The target is the Ig-like domain of human obscurin-like protein 1.

Target sequence: PRLRFTRPLQDVEGREHGIAVLECKVPNSRIPTAWFREDQRLLPCRKYEQIEEGTVRRLIIHRLKADDDGIYLCEMRGRVRTVANVT

Starting minibinder: NRTFTIELDARSVKTAYDLRRFFRKLTREYDLKSKKQRRRLRRIVKLMWRDIRKSGADELTLQFTLPDDDDDQ

Predicted complex (target, then binder):
């Protein structure tokens, strides 16, 4: 069976000066994930807070501005990805 | 909303024509209703193709959810 997210990302709508929360679930807690905005890898920082809790993988985008509108994705090994828009 | 799983095979999608056929097949198969949904899917598919060619992988799997007509959250 192929590796798949047990819960894919869903699009979110945020407000300027607020936060956006993207969340997905992986099949087991040992699977590492990486976050991207379009084709750029996102490293953990104050702007892009990355949380792992069990099988949950969460990206929090802080201090939202219009420039944050775009496509974000989470990737597991084997080039398995889930994607969502932030608007 | 509806969850989609798509697979892009770099071995069968080599040209811009192949990519357009792949995209049209997906829009038909999943009966995508809005221009916004189709435009978003097109951009996603192009990004996947560029990434898979850059990385040299044979295929890439993508799971996503589209909101109903993008008129709500």
């Amino acid at each position: 069976p192929r590796l798949r997210f047990t819960r894919p990302l869903q699009d979110v709508e945020g407000r300027e000066h607020g936060i956006a929360v993207l969340e997905c679930k992986v099949p087991n807690s040992r699977i590492p994930t990486a976050w991207f905005r379009e084709d750029q890898r996102l490293l953990p920082c104050r702007k892009y807070e990355q949380i792992e809790e069990g099988t949950v993988r969460r990206l929090i985008i802080h201090r939202l501005k219009a420039d944050d509108d775009g496509i974000y994705l989470c990737e597991m090994r084997g080039r398995v990805r889930t994607v969502a828009n932030v608007t | 909303n509806r969850t989609f799983t798509i697979e892009l095979d770099a071995r069968s999608v080599k040209t811009a024509y192949d990519l357009r056929r792949f995209f049209r097949k997906l829009t038909r198969e999943y009966d995508l209703k809005s221009k916004k949904q189709r435009r978003r899917l097109r951009r996603i598919v192009k990004l996947m193709w560029r990434d898979i060619r850059k990385s040299g992988a044979d295929e890439l799997t993508l799971q996503f959810t589209l909101p109903d007509d993008d008129d709500d959250q």

All structures and binding effects are computed predictions, not measurements.

The first candidate is Q63L. In the binder's second strand, Q63 lies against target R4 and F5, hydrogen-bonds to the F5 backbone, and pairs its own backbone with target R81 and V83. The prediction classifies Q63L as affinity-reducing. No reliable bound arrangement emerges, possibly because leucine cannot supply the side-chain hydrogen bond.

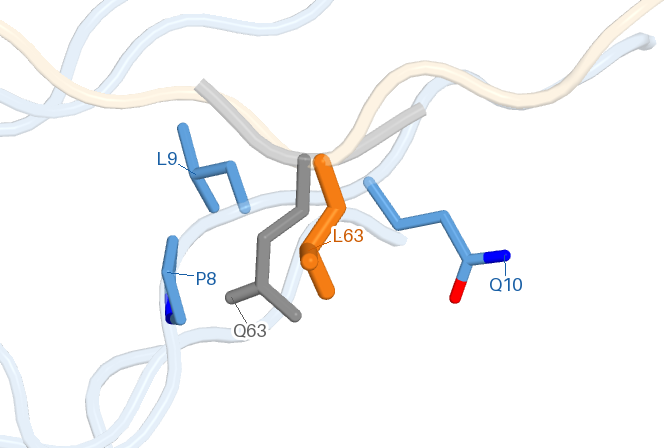
Q63L near target P8, L9 and Q10, with the old binder overlaid on the new pose (old side chain gray, new orange, target blue). The close-ups each come from a single predicted structure, whose polar contacts are dashed; the text follows the consensus of the predictions, so the two can differ.

I6L+L62F changes I6, which has no stable target contact, and L62, which rests on target R81, T82 and V83. The pair merits a look because it improves predicted binding, becoming the incumbent, or best design so far. F62 contacts target R81 and V83 while L6 stays off the interface. The aromatic ring may cover this surface better, although neither substitution is isolated.

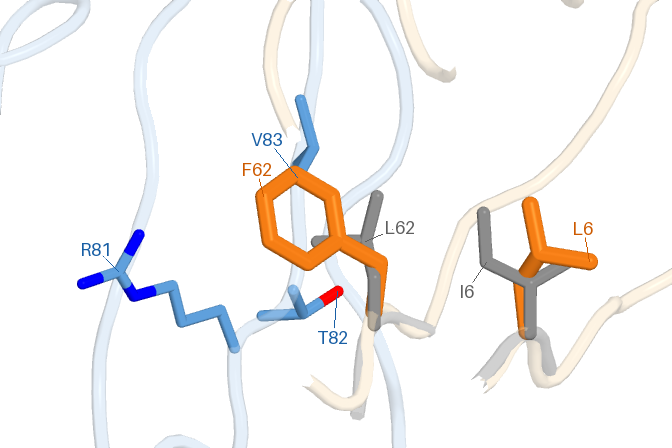
I6L+L62F with target R81, T82 and V83.

D51I+T65V replaces a second-helix aspartate salt-bridged to target R81 and a strand threonine grazing target L9 and Q10. Relative to the incumbent, it is predicted to bind better and is carried forward. I51 still touches target R81, V65 makes only light contact, and binder R50 gains a salt bridge to target D39. Nonpolar packing may compensate for the lost charge pair.

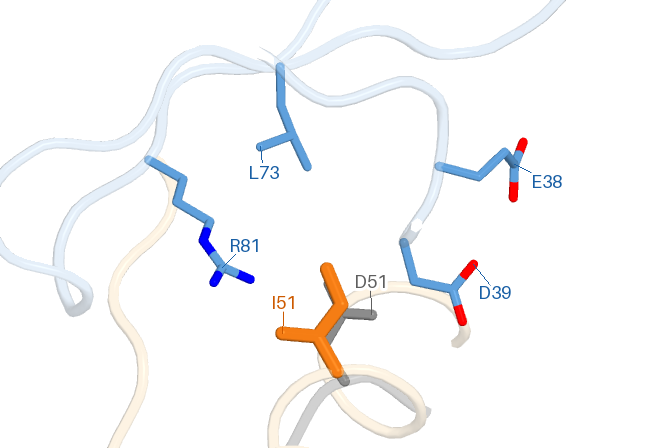
D51I with target E38, D39, L73 and R81.

R43T+Q63E alters helix residue R43, which leans on target I71, and the glutamine bonded to target F5. Its predicted class is affinity-reducing. E63 keeps that bond and adds a salt bridge to target R4, but T43 scarcely reaches target I71. Either substitution could be responsible.

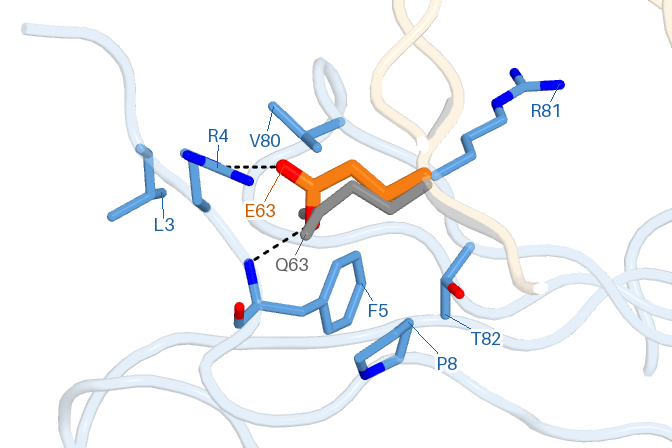
Q63E with target R4, F5 and V80.

A57E+T61I changes a loop alanine without a stable contact and a strand threonine lying on target V80. It is of interest because modelled binding improves, and both substitutions are kept. E57 reaches target R79, while I61 preserves backbone pairing with target R79 and R81. Isoleucine plausibly suits the nonpolar valine, and glutamate the arginine-rich surroundings.

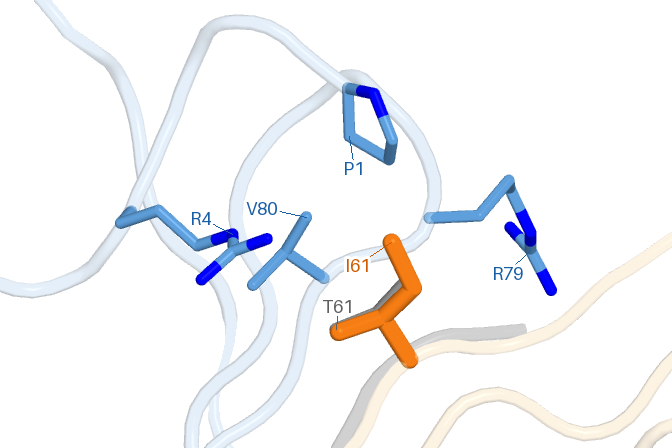
T61I with target R4, R79 and V80.

E57Q+V65W replaces residues touching target R79 and Q10, respectively. Against the incumbent, it is expected to bind far worse. Q57 and W65 hydrogen-bond to the target backbone at G78 and L9, but the helix loses contact with target I71 and V83. Accommodating tryptophan may shift the binder.

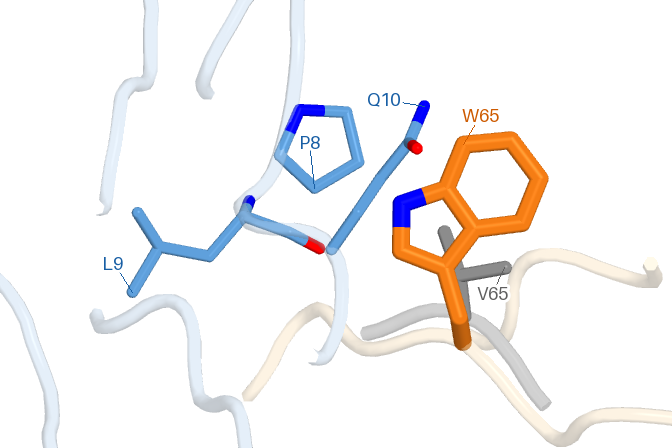
V65W with target P8, L9 and Q10.

I61W+V65I enlarges the strand residues resting on target V80 and Q10. It is computed to be slightly affinity-reducing. I65 adds target P8, while W61 trades target V80 for R2 and loses backbone pairing with target R79, suggesting that the large ring loosens this end of the strand.

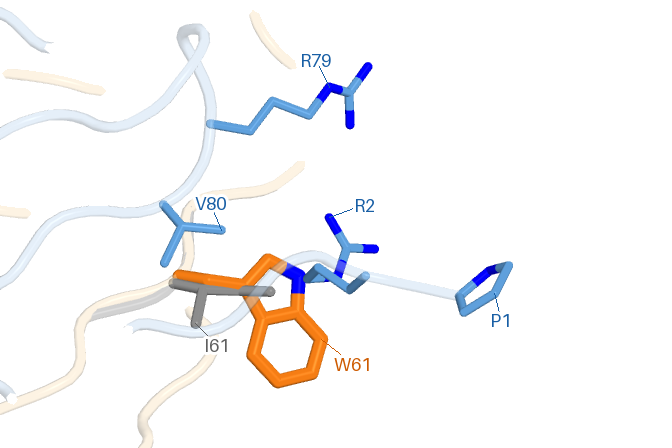
I61W with target R2, R79 and V80.

Q63H returns to the glutamine beside target R4 and F5. It deserves attention because it impairs predicted binding. Histidine touches target F5 and P8 but loses the hydrogen bonds to target F5 and V83. Its ring probably cannot reproduce the geometry of the flexible amide.

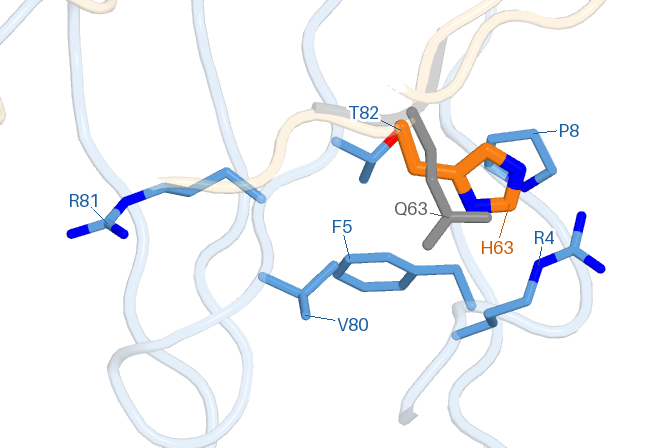
Q63H with target R4, F5 and P8.

S55E+Q63D changes a helix serine with no lasting target contact and shortens the side chain bonded to target F5. Relative to the incumbent, predicted binding is worse. E55 forms salt bridges with target R79 and R81, and D63 with target R4. These may be outweighed by the lost F5 bond and by repulsion between E55 and target E75.

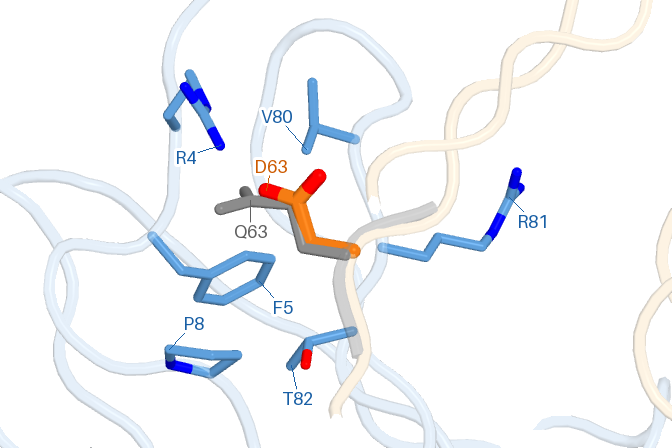
Q63D with target R4, F5 and T82.

I51D+E57A restores two starting residues at positions contacting target R81 and R79. The modelled effect is affinity-reducing. D51 regains its salt bridge, but A57 only brushes target R79, and binder R50 and K54 lose their bridges to target D39. An aspartate may be unwelcome so near that acidic loop, though the two effects cannot be separated.

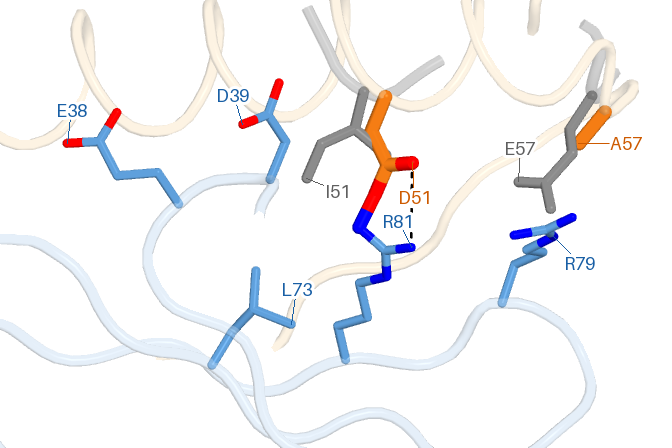
I51D+E57A with target D39, R79 and R81.

E57W+F62D replaces the glutamate on target R79 and the phenylalanine on target R81 and V83. It is notable because predicted binding deteriorates greatly. The binder can no longer be placed with confidence. Introducing a charge at a hydrophobic packing position is a likely cause, although W57 may contribute.

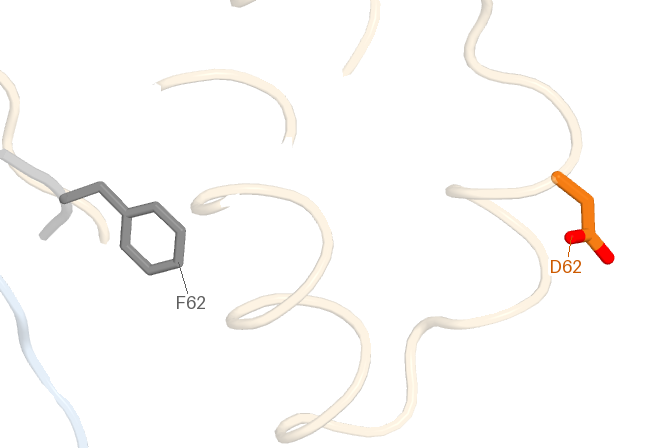
F62D, with the old binder overlaid on the new pose and no target residue near enough to draw.

E57K+P67D reverses the charge beside target R79 and replaces a loop proline grazing target D11. Compared with the incumbent, it is expected to bind worse. K57 contacts target G78 instead, D67 finds no stable partner, and helix contacts with target I71 and V83 disappear. Nearby target arginines may disfavor lysine.

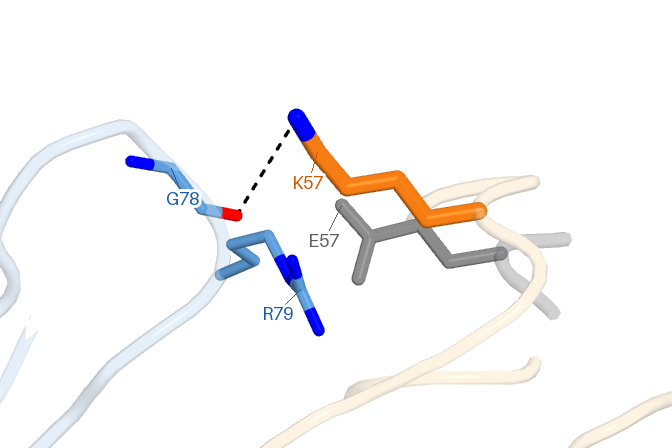
E57K with target G78 and R79.

R40N replaces a helix arginine that forms a salt bridge with target D11 and touches target N85. The prediction is slightly affinity-enhancing, and the candidate becomes the incumbent. N40 gives up the bridge but stays against target N85, adding a hydrogen bond through its own backbone. The smaller residue may let the helix settle more favorably.

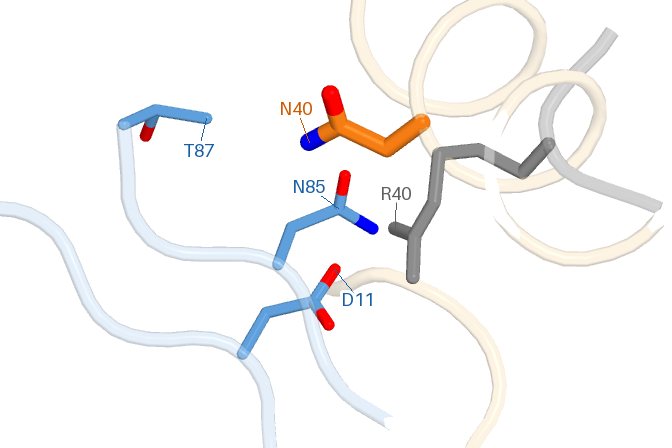
R40N with target D11, N85 and T87.

Y17G removes a first-helix side chain with no persistent target contact. It is worth a look because predicted binding hardly moves, and it is not adopted. G17 also stays off the interface, which probably explains the tolerance.

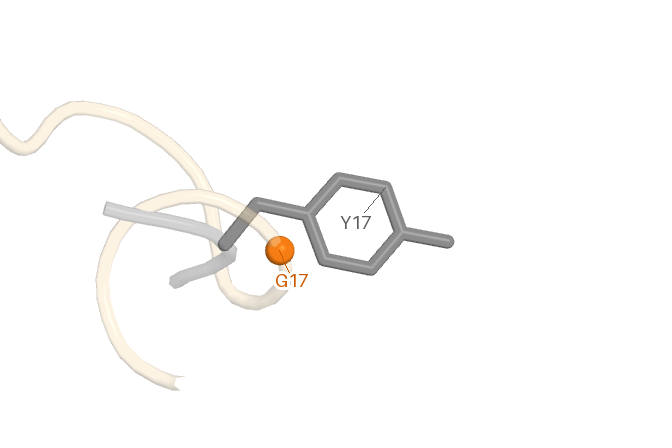
Y17G, with the old binder overlaid on the new pose and no target residue within drawing range.

I44L+E59M changes a helix residue on target V83 and a loop glutamate salt-bridged to target R79. Relative to the incumbent, modelled binding is weaker. L44 retains its contact, whereas M59 has none that lasts. The missing charge pair is a plausible cause, but leucine's different shape may also matter.

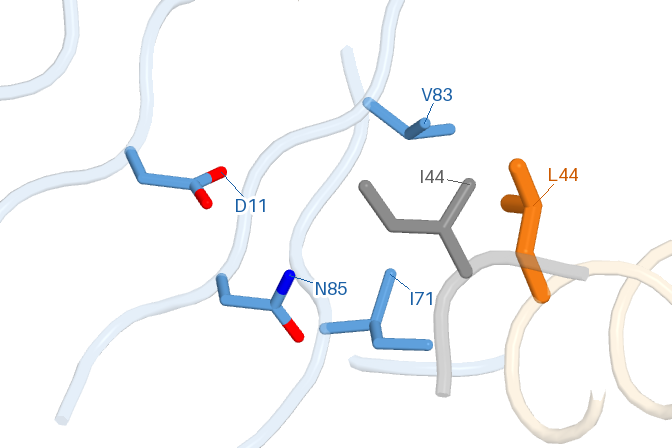
I44L with target I71, V83 and N85.

R43E+Q63W replaces the glutamine bonded to target F5 and an arginine that now engages target D69, G70, I71 and N85. It is predicted to be strongly affinity-reducing. E43 merely skims target I71, and W63 lies on target F5, T6 and P8 without the side-chain hydrogen bond. The added surface apparently cannot replace the polar interactions lost at both sites.

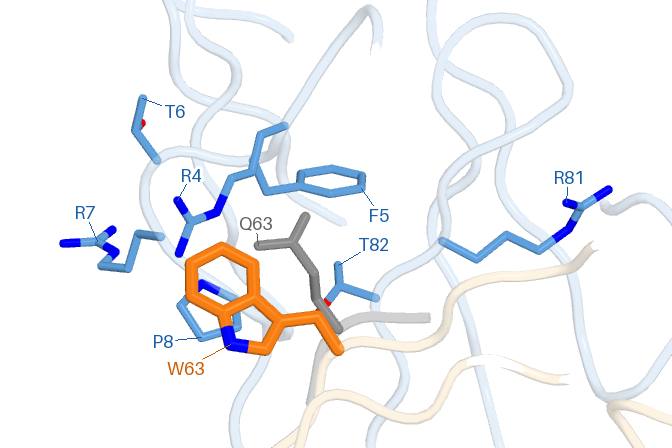
Q63W with target F5, T6 and P8.

R43N+L60W shortens that same arginine and enlarges a loop leucine resting on target R79 and R81. It is informative because it weakens computed binding. W60 keeps those contacts and adds target E75, but N43 retains only a marginal contact with target I71. Asparagine is neutral and probably too short to sustain the arginine's network.

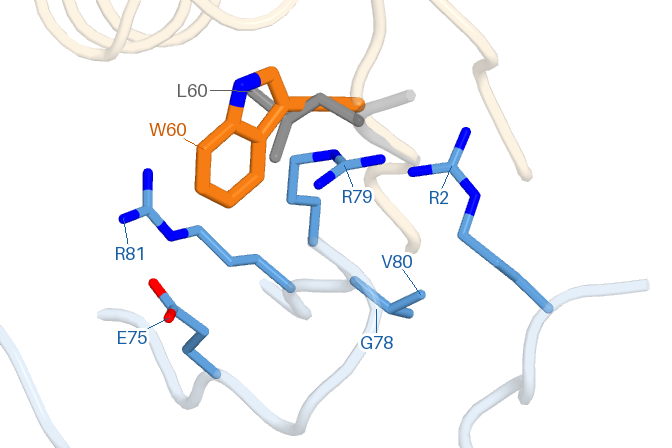
L60W with target E75, R79 and R81.

Q63E, now alone, converts the amide beside target R4 and F5 to a carboxylate. Against the incumbent, it is predicted to bind worse. E63 keeps the hydrogen bonds and forms a salt bridge with target R4, while binder E7 loses its own bridge to that arginine. The design may pay to desolvate a new charge while only exchanging one ion pair for another.

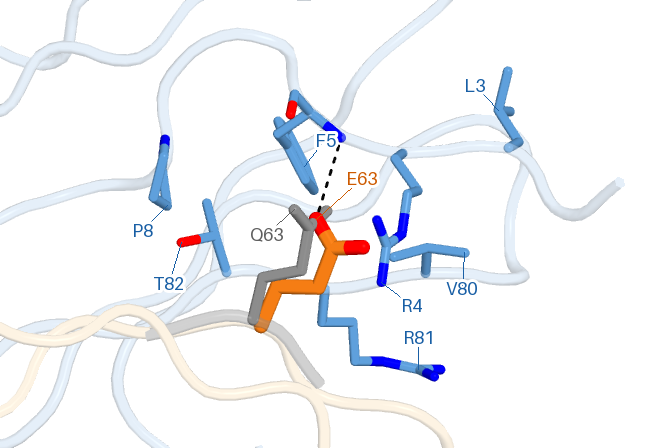
Q63E with target R4, F5 and V80.

R43F+I51Y places aromatic rings at the arginine bridged to target D69 and at an isoleucine lightly touching target L73 and R81. The predicted classification is strongly affinity-reducing. F43 keeps only target I71, while Y51 contacts target E38, D39, L73 and R81 and hydrogen-bonds to the E38 backbone. Losing the arginine's polar network may dominate, though crowding by tyrosine is also possible.

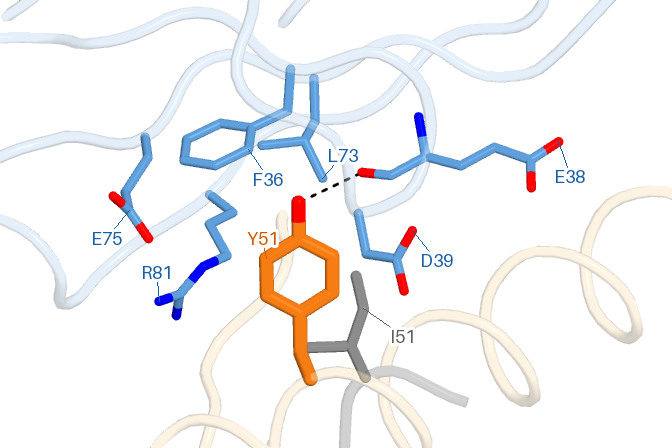
I51Y with target E38, D39, L73 and R81.

The best design overall carries I6L+R40N+D51I+A57E+T61I+L62F+T65V. It is predicted to bind far better than the start, with moderate confidence in the modelled interface.

Final sequence: NRTFTLELDARSVKTAYDLRRFFRKLTREYDLKSKKQRRNLRRIVKLMWRIIRKSGEDELIFQFVLPDDDDDQ

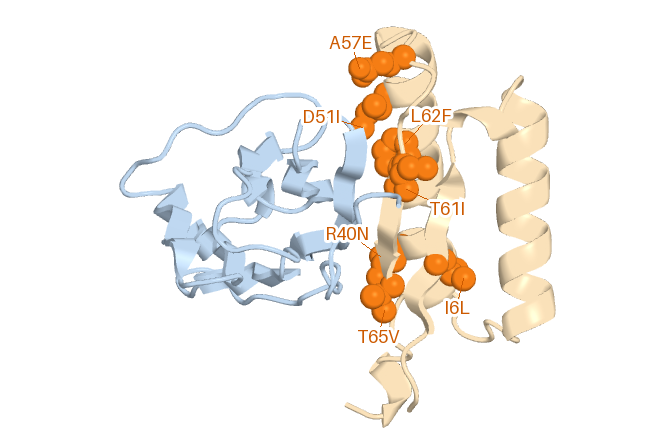
The final complex, with the target pale blue, the binder pale orange and side chains that differ from the start as orange spheres.

The predictions favor a binder that pairs one strand with the backbone of target R79, R81 and V83 and lays a helix alongside. On the strand, they favor hydrophobic isoleucine at 61, phenylalanine at 62 and valine at 65, although each arrives with a second substitution. Position 63 calls for glutamine, whose neutral amide reaches the target F5 backbone; leucine, histidine and glutamate each lower predicted affinity on their own.

On the helix, the favored pattern is asparagine at 40 against target N85, aliphatic residues at 44 and 51, and arginine at 43, long and positive enough to link target D69, G70 and N85. Every candidate that replaces R43 fares worse, though none changes it alone. In the binder's connecting loop, glutamates at 57 and 59 appear to suit the region around target R79.

The predictions argue against a charge at binder position 62 and offer no support for tryptophan in the loop or strand positions tried. They also caution against pursuing extra salt bridges or bulk at the expense of strand pairing and helix packing on target I71 and V83.